Scientist: The target is a HypC/HybG/HupF family hydrogenase formation chaperone from Candidatus Hadarchaeia: MCWGVPGKVIDISGHTAIVDFGGVRKEVMVATKKISPNDLVMVHAGIVIGKLSLKDFLANVALYRDILVQNFLDFGINETAAREKATDETNKLLDSFGIHHKV

The starting design is an antibody Fv: VH: QVQLQQSGPRLVRPSQTLSLTCAISGDSSGSSSIRVNWIRQSPSRGLEWLGYTWVGRDFKNDYAVSVKSRITVNPDTSRNQFTLQLNSVTPEDTALYYCARDEGSVPLAYWGQGTLVTVSS VL: QSALTQPASVSGSPGQSITISCTGTSSDILKHDFVSWYQQHPDKAPKVLLYYVSDRASGVSSRFSGSKSGNTASLTISGLQAEDQADYHCSSTLSGGRVVFGGGTKLTVL

Computed backbone of the complex, before any changes:
């Protein structure tokens, strides 16, 4: 199972797209067909690996939040602060996309 | 119905700047962004990608390492006109120059007619 | 010297099937399915045939098919016709949207 970073497609051209990761935009390769601007996607290692429904996107944002918690713990941040920081980052992501359903 | 019409000089002297224009017509107003690539073709090198300009919510360009120091893809590009500038040309830059536009997920879907440029004294 | 290697020429008779290969000079060039094929008749601009290895562009005959195995992509033309006589170019799109082309293959229909 590949875990990716959730994002929103801004522009597409050929085999590449610009994806917004909550205020940070990057050009990524597109391995999956039939994506369009404003689609919610998963990006792994600079490649769009899947298009997601809103429901599946929110579920993947929750998984991404759990990964952030573990990374903060590994960096030496205590559990309460790690969870708070990860939740803040993922809520900012959702807010930047205009999504008001929190994880 | 998208068409790419190229214009530019056919003869350029060594050390000068080659400047080519690609005009796009027939484009649907529904396109969210436009990405135009420049490609040249010569007997010795075949097809060679030179760079692109991508105009959408952002403006972005990039170019091939081989020409990176000498090429300027016009940053003041409307959605209907794109310009390639290649500085300090030599006879090795003699080629048939194309512009080509992506269409959604289809790379290089529309091509201009080509402009044969000779670099000679 | 191209990042993608194609045979310089291939030939076939009307009705035959032919295959044109496109091999990356390193394992990273064709690691992903960002492969396209272009047909170019004399004195004409290239025209896209296939993208994503095997997807046909609009209006392209089903006689054109594509595949990829390991570091080699292939274009197959079945039921060869006289109008298929042209140059064929493979390409790969790399990170950052950079494009590399093969050296091209001249197809002669005998």
């Amino acid at each position: 199972m590949c875990w990716g970073v959730p994002g929103k497609v801004i522009d597409i051209s050929g085999h590449t797209a610009i994806v917004d990761f909550g205020g940070v935009r990057k050009e990524v390769m597109v391995a999956t067909k039939k994506i369009s601007p404003n689609d919610l996607v998963m990006v792994h290692a600079g490649i769009v690996i899947g298009k997601l429904s809103l429901k599946d996107f929110l579920a993947n944002v929750a998984l991404y939040r759990d990964i952030l918690v573990q990374n903060f713990l590994d960096f030496g941040i205590n559990e309460t602060a790690a969870r708070e920081k990860a939740t803040d980052e993922t809520n900012k992501l959702l807010d930047s996309f205009g999504i008001h359903h929190k994880v | 119905q998208v068409q790419l019409q190229q214009s530019g000089p056919r003869l350029v002297r060594p050390s000068q700047t080659l400047s080519l224009t690609c005009a796009i017509s027939g484009d649907s107003s529904g396109s969210s962004s436009i990405r135009v690539n420049w490609i040249r073709q010569s007997p010795s090198r075949g097809l060679e990608w030179l760079g692109y300009t991508w105009v959408g919510r952002d403006f972005k360009n990039d170019y091939a390492v081989s020409v990176k120091s000498r090429i300027t893809v016009n940053p003041d590009t409307s959605r209907n006109q794109f310009t390639l500038q290649l500085n300090s040309v030599t006879p090795e830059d003699t080629a048939l120059y194309y512009c080509a536009r992506d269409e959604g997920s289809v790379p290089l879907a529309y091509w201009g007619q080509g402009t044969l440029v000779t670099v000679s004294s | 010297q191209s990042a993608l290697t194609q045979p310089a020429s291939v030939s076939g008779s009307p009705g035959q099937s032919i295959t044109i290969s496109c091999t990356g000079t390193s394992s990273d060039i064709l690691k992903h399915d960002f492969v396209s094929w272009y047909q170019q008749h004399p004195d004409k601009a290239p025209k896209v045939l296939l993208y994503y290895v095997s997807d046909r562009a609009s209006g392209v005959s089903s006689r054109f098919s594509g595949s990829k195995s390991g570091n080699t992509a292939s274009l197959t033309i079945s039921g060869l016709q006289a109008e298929d006589q042209a140059d064929y170019h493979c390409s790969s799109t790399l990170s950052g949207g950079r494009v590399v082309f093969g050296g091209g293959t001249k197809l002669t229909v005998l």

How does it sit on the target?

Colleague: Numbering each chain sequentially, VH W54 lies across the target's strands around I12 and I18, while VH R35, Y52 and K60 converge on target E27. CDR-H3 meets the target loop at G14 and H15, and VL F34 covers target H15 and M29 through A31. These structures, and every gain, loss or neutral effect we discuss, are computational estimates rather than measurements.

Scientist: Does VH K60R make it a weaker binder?

Colleague: No, predicted binding is about the same. The CDR-H2 lysine forms a salt bridge with target E27, whereas arginine keeps the charge but rests on target I18. The start remains our parent sequence, the best so far.

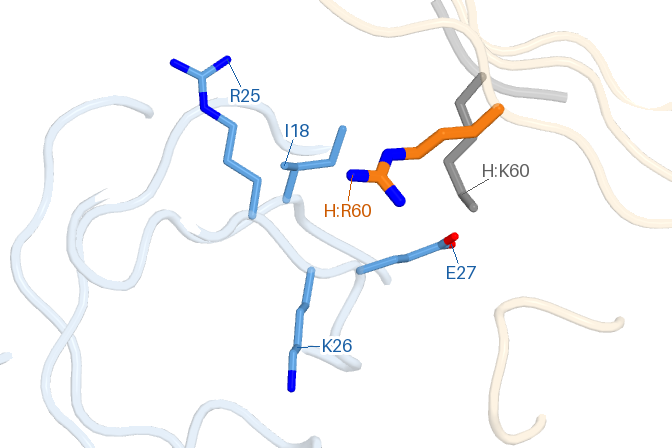
VH K60R near target I18 and E27, with the old side chain gray, the new one orange and target residues blue. Each close-up shows one of several predicted models, with close polar atoms joined by dashes; the discussion ignores those that don't recur across predictions.

Scientist: How does VH R35H change affinity?

Colleague: It probably lowers it, so arginine stays. In CDR-H1 it touches target S13, hydrogen-bonds to T16 and pairs with E27. The candidate has no reliable pose, but histidine, shorter and mostly neutral, would plausibly lose that salt bridge.

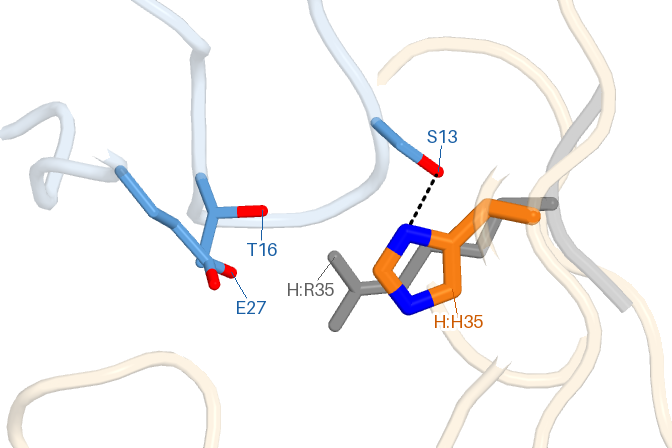
VH R35H near target S13, T16 and E27.

Scientist: Is VL S95Y bad news for binding?

Colleague: Neither good nor bad, by the prediction. The CDR-L3 serine grazes target M29, while tyrosine lies against M29 and G46. The extra contact brings no clear benefit, and serine stays.

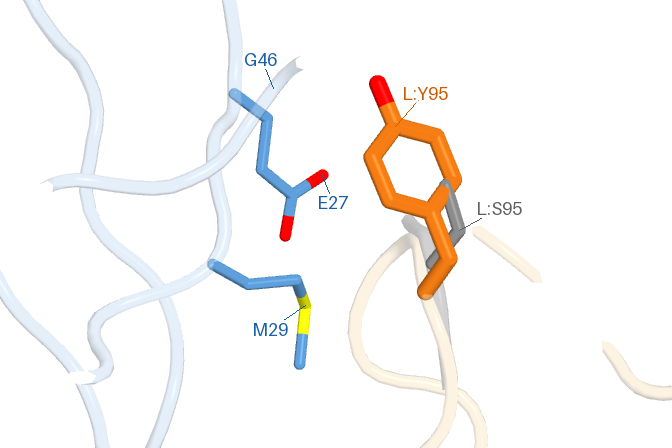
VL S95Y near target M29 and G46.

Scientist: Does VL G96R weaken binding?

Colleague: No, it is predicted to strengthen it, and this candidate becomes the parent sequence. Either CDR-L3 residue only brushes target E27 and M29, and VL D55 loses its packing against target K33, so the contacts don't explain the gain.

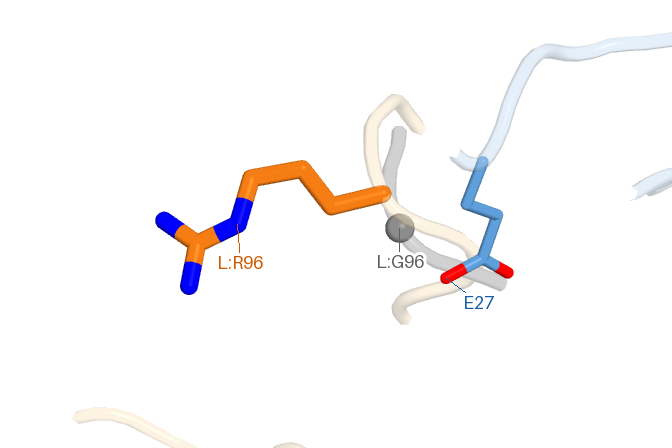
VL G96R near target E27.

Scientist: What does VH G104R do to affinity?

Colleague: Probably little, so it isn't kept. Arginine preserves this CDR-H3 position's backbone hydrogen bond to target G14, adding contact with I12 and a hydrogen bond to S36. VH E103 also bonds to target G14, but VH K60 stops packing against target E27.

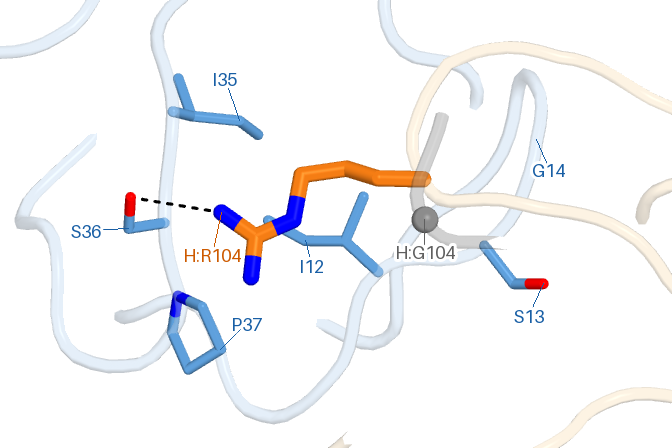
VH G104R near target I12, G14 and S36.

Scientist: Is VH S105F bad news?

Colleague: Yes, predicted binding is far worse, and serine stays. It sits in CDR-H3, scarcely reaching target G14. The candidate cannot be placed with confidence, so no new contacts explain the loss.

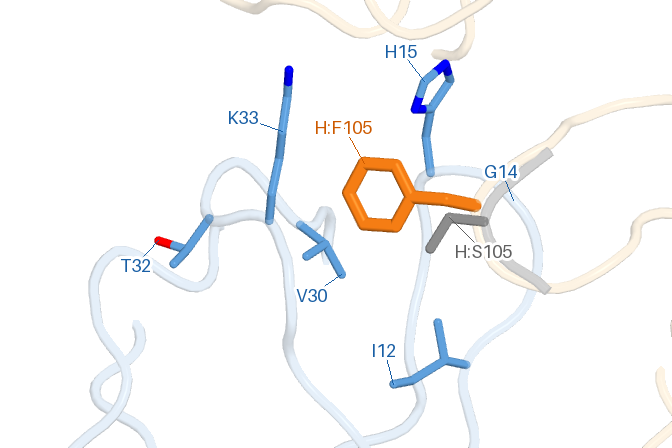
VH S105F overlaid on the parent's pose, near target I12, G14 and K33.

Scientist: Do VH R57A, D102H and V106R together make a weaker binder?

Colleague: Yes, much weaker in the prediction, so none is kept. In the parent sequence, VH R57 in CDR-H2 rests on target I10. In CDR-H3, D102 hydrogen-bonds to target S13 and V106 skims target G14. The candidate has no dependable pose, and no single mutation can be blamed.

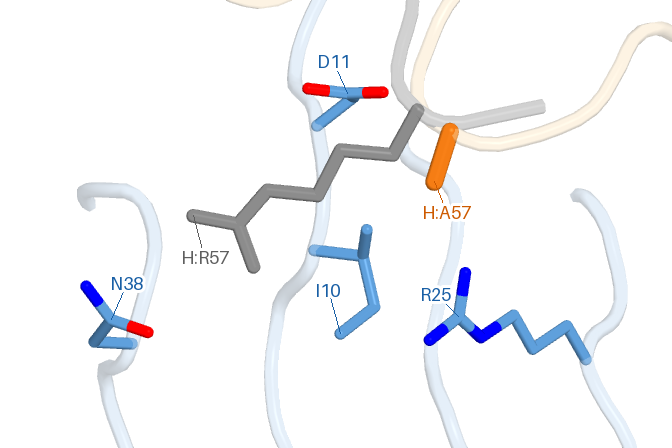
VH R57A overlaid on the parent's pose, near target I10 and R25.

Scientist: How does VH S105F with VL H32V and R96L change affinity?

Colleague: It probably leaves it unchanged, and the parent sequence stands. VH F105 now nestles against target I12, K33 and I35. Valine in CDR-L1 loses most of histidine's contact with target I47, and VL position 96 remains peripheral. Phenylalanine's effect thus seems to depend on the surrounding sequence.

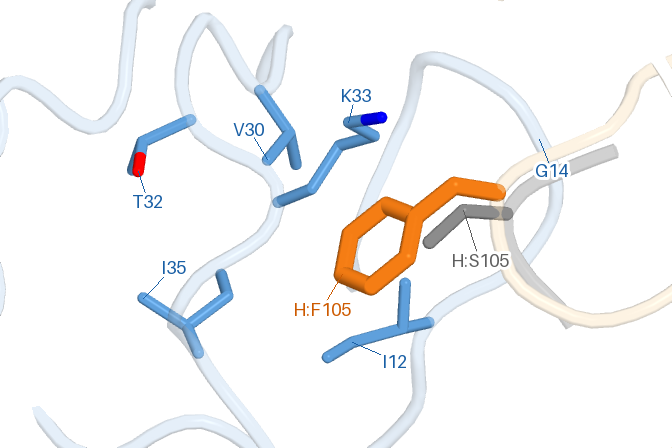
VH S105F near target I12, K33 and I35.

Scientist: Is VH D58S bad news for binding?

Colleague: No, the prediction is good news, and it joins the parent sequence. This CDR-H2 position trades a salt bridge with target R25 for a hydrogen bond, and its backbone bonds to target D11. VH S33 and R57 also gain hydrogen bonds to the target backbone. Perhaps a small, neutral side chain lets the loop settle along the strand.

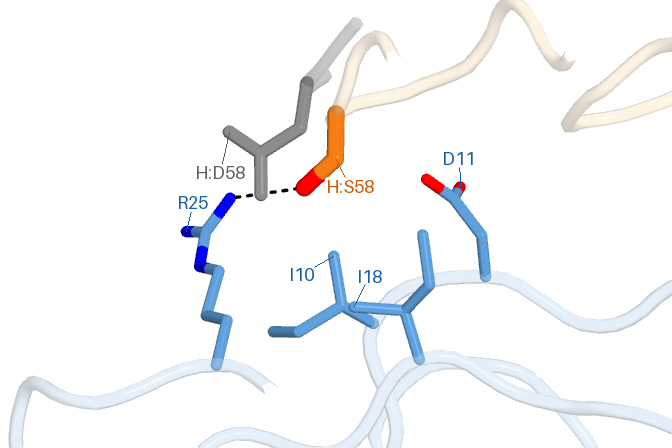
VH D58S near target D11 and R25.

Scientist: Does VH Y52N with VL S95W and G97H weaken binding?

Colleague: Yes, predicted binding falls sharply, so all are dropped. In the parent sequence, VH Y52 in CDR-H2 hydrogen-bonds to target E27, while both CDR-L3 residues lightly touch target M29. Larger rings might crowd that spot, but without a trustworthy pose this is conjecture.

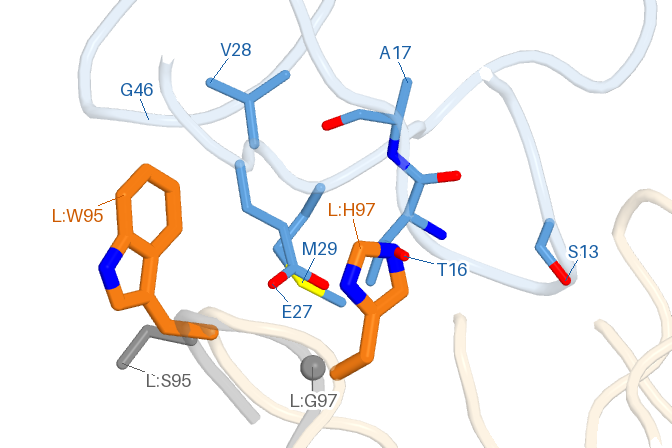
VL G97H and S95W overlaid on the parent's pose, near target T16, E27 and M29.

Scientist: How does VH S105Y affect affinity?

Colleague: Probably very little, so serine stays. It already contacts target K33 in this parent sequence. Tyrosine adds target I12 and a hydrogen bond to the I35 backbone, so a ring appears to fit without clearly helping.

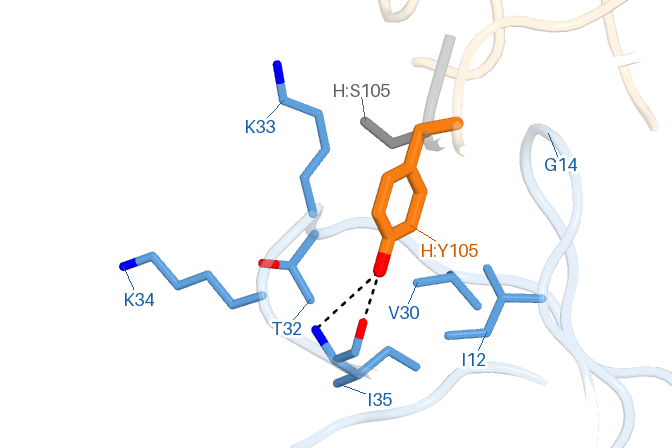
VH S105Y near target I12, K33 and I35.

Scientist: Are VH R35K, G104R and S105F together bad news?

Colleague: No, good news: predicted binding improves, and all three enter the parent sequence. Lysine keeps arginine's contacts with target S13, T16 and E27. VH R104 lies against target I12 and P37, and VH F105 against target I12 and K33. Backbone bonding to target G14 passes from VH position 104 to E103 and F105. The two larger side chains may cooperate around target I12, though this candidate cannot apportion the credit.

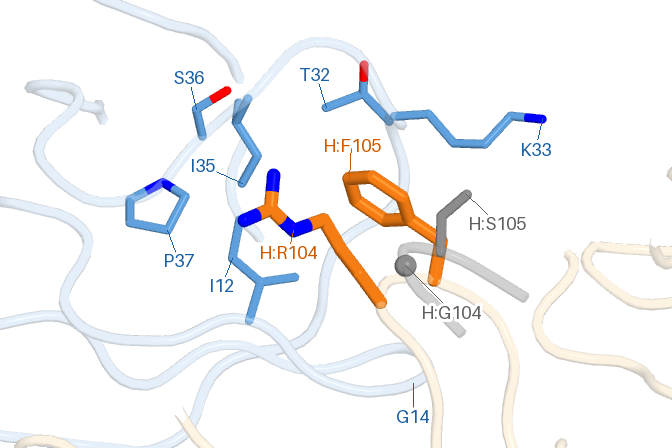
VH S105F and G104R near target I12, G14, K33 and P37.

Scientist: Does VH S33W with VL F34G and S95A make a weaker binder?

Colleague: Yes, far weaker as modelled, and none is kept. Tryptophan extends the CDR-H1 contact from target D11 to I12 and S13, while alanine loses a faint touch on target M29. Glycine removes the CDR-L1 ring covering target H15 and M29 through A31, leaving a backbone bond to H15. That lost packing is a likely cause, though it isn't isolated.

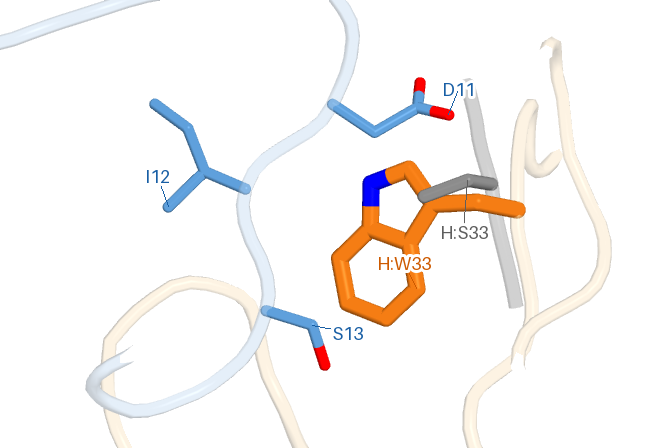
VH S33W near target D11, I12 and S13.

Scientist: How does VH R104S change affinity?

Colleague: It probably lowers it greatly, so arginine stays. Serine gives up target I12 and P37, and backbone bonding to target G14 returns to VH position 104 from its neighbours. Since arginine was no better than glycine beside VH S105, I infer that it matters in this setting, perhaps by supporting the loop shape that accommodates VH F105.

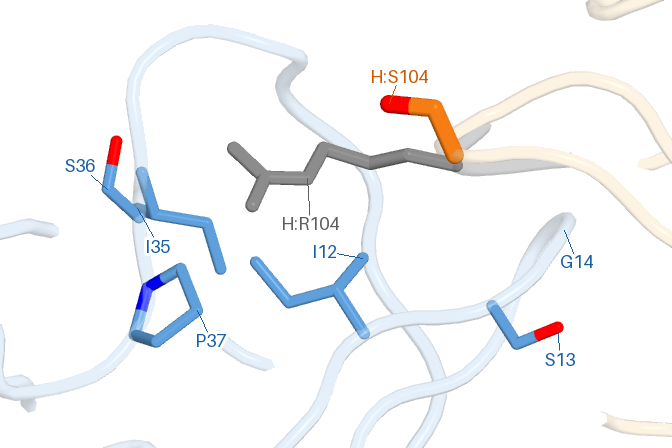
VH R104S near target I12, G14 and P37.

Scientist: Is VH Y52N alone bad news?

Colleague: Neither good nor bad, as computed, and tyrosine stays. Asparagine loses the ring's packing and hydrogen bond with target E27, but VH K60 forms a salt bridge there, possibly compensating. This casts suspicion on the VL mutations that accompanied it earlier, although the parent sequence differed.

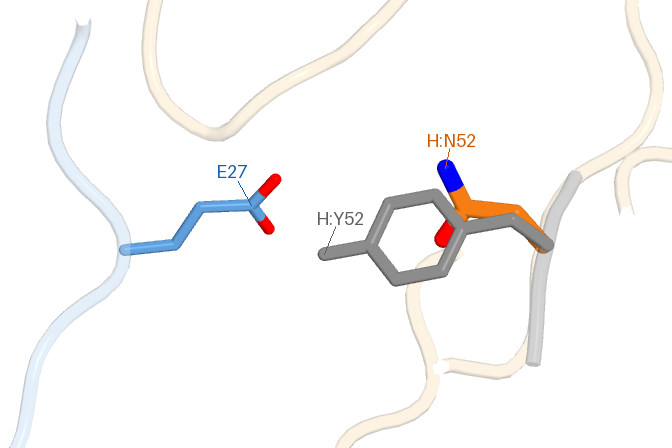
VH Y52N near target E27.

Scientist: Does VH S58H weaken binding?

Colleague: No, predicted binding is about level, and serine stays. Histidine keeps the contact with target I18 but loses the hydrogen bond to R25, while VH K60 pairs with target E27. So serine's earlier advantage may owe more to removing aspartate than to being small.

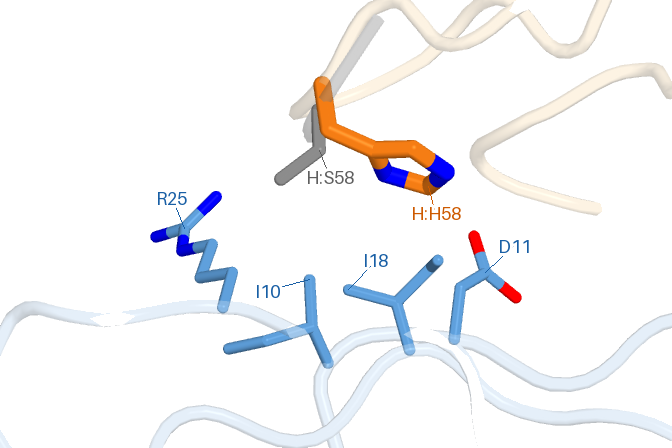
VH S58H near target I18 and R25.

Scientist: Which candidate is best overall?

Colleague: The one carrying VL G96R and VH R35K, D58S, G104R and S105F: VH: QVQLQQSGPRLVRPSQTLSLTCAISGDSSGSSSIKVNWIRQSPSRGLEWLGYTWVGRSFKNDYAVSVKSRITVNPDTSRNQFTLQLNSVTPEDTALYYCARDERFVPLAYWGQGTLVTVSS VL: QSALTQPASVSGSPGQSITISCTGTSSDILKHDFVSWYQQHPDKAPKVLLYYVSDRASGVSSRFSGSKSGNTASLTISGLQAEDQADYHCSSTLSRGRVVFGGGTKLTVL

It is predicted to bind far better than the start, with moderate confidence in the modelled interface.

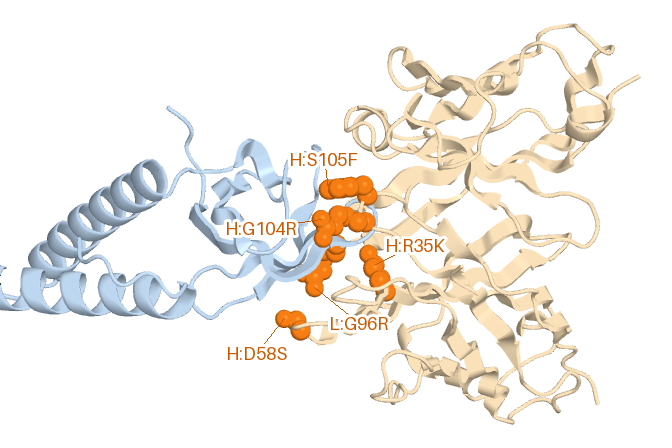
The final complex, with the target pale blue, the binder pale orange and side chains that differ from the start as orange spheres.

Scientist: What does this target want from a binder?

Colleague: The predictions favor designs with aromatic cover from VH W54 over the strands and VL F34 over target H15 and M29, though neither is varied alone. They favor a long, positive side chain at VH 35 facing target E27, neutral serine or histidine at VH 58, and arginine over glycine at VL 96. In CDR-H3, they favor R104 together with F105 around target I12, with the backbone bonding to target G14.

They argue against histidine at VH 35 and against shrinking VH R104 to serine beside F105, a ring that is risky when added alone. Less certainly, they discourage stripping the VL F34 ring, crowding VL 95 and 97 together, or replacing VH R57, D102 and V106 at once. Extra contacts alone often leave predicted binding where it was.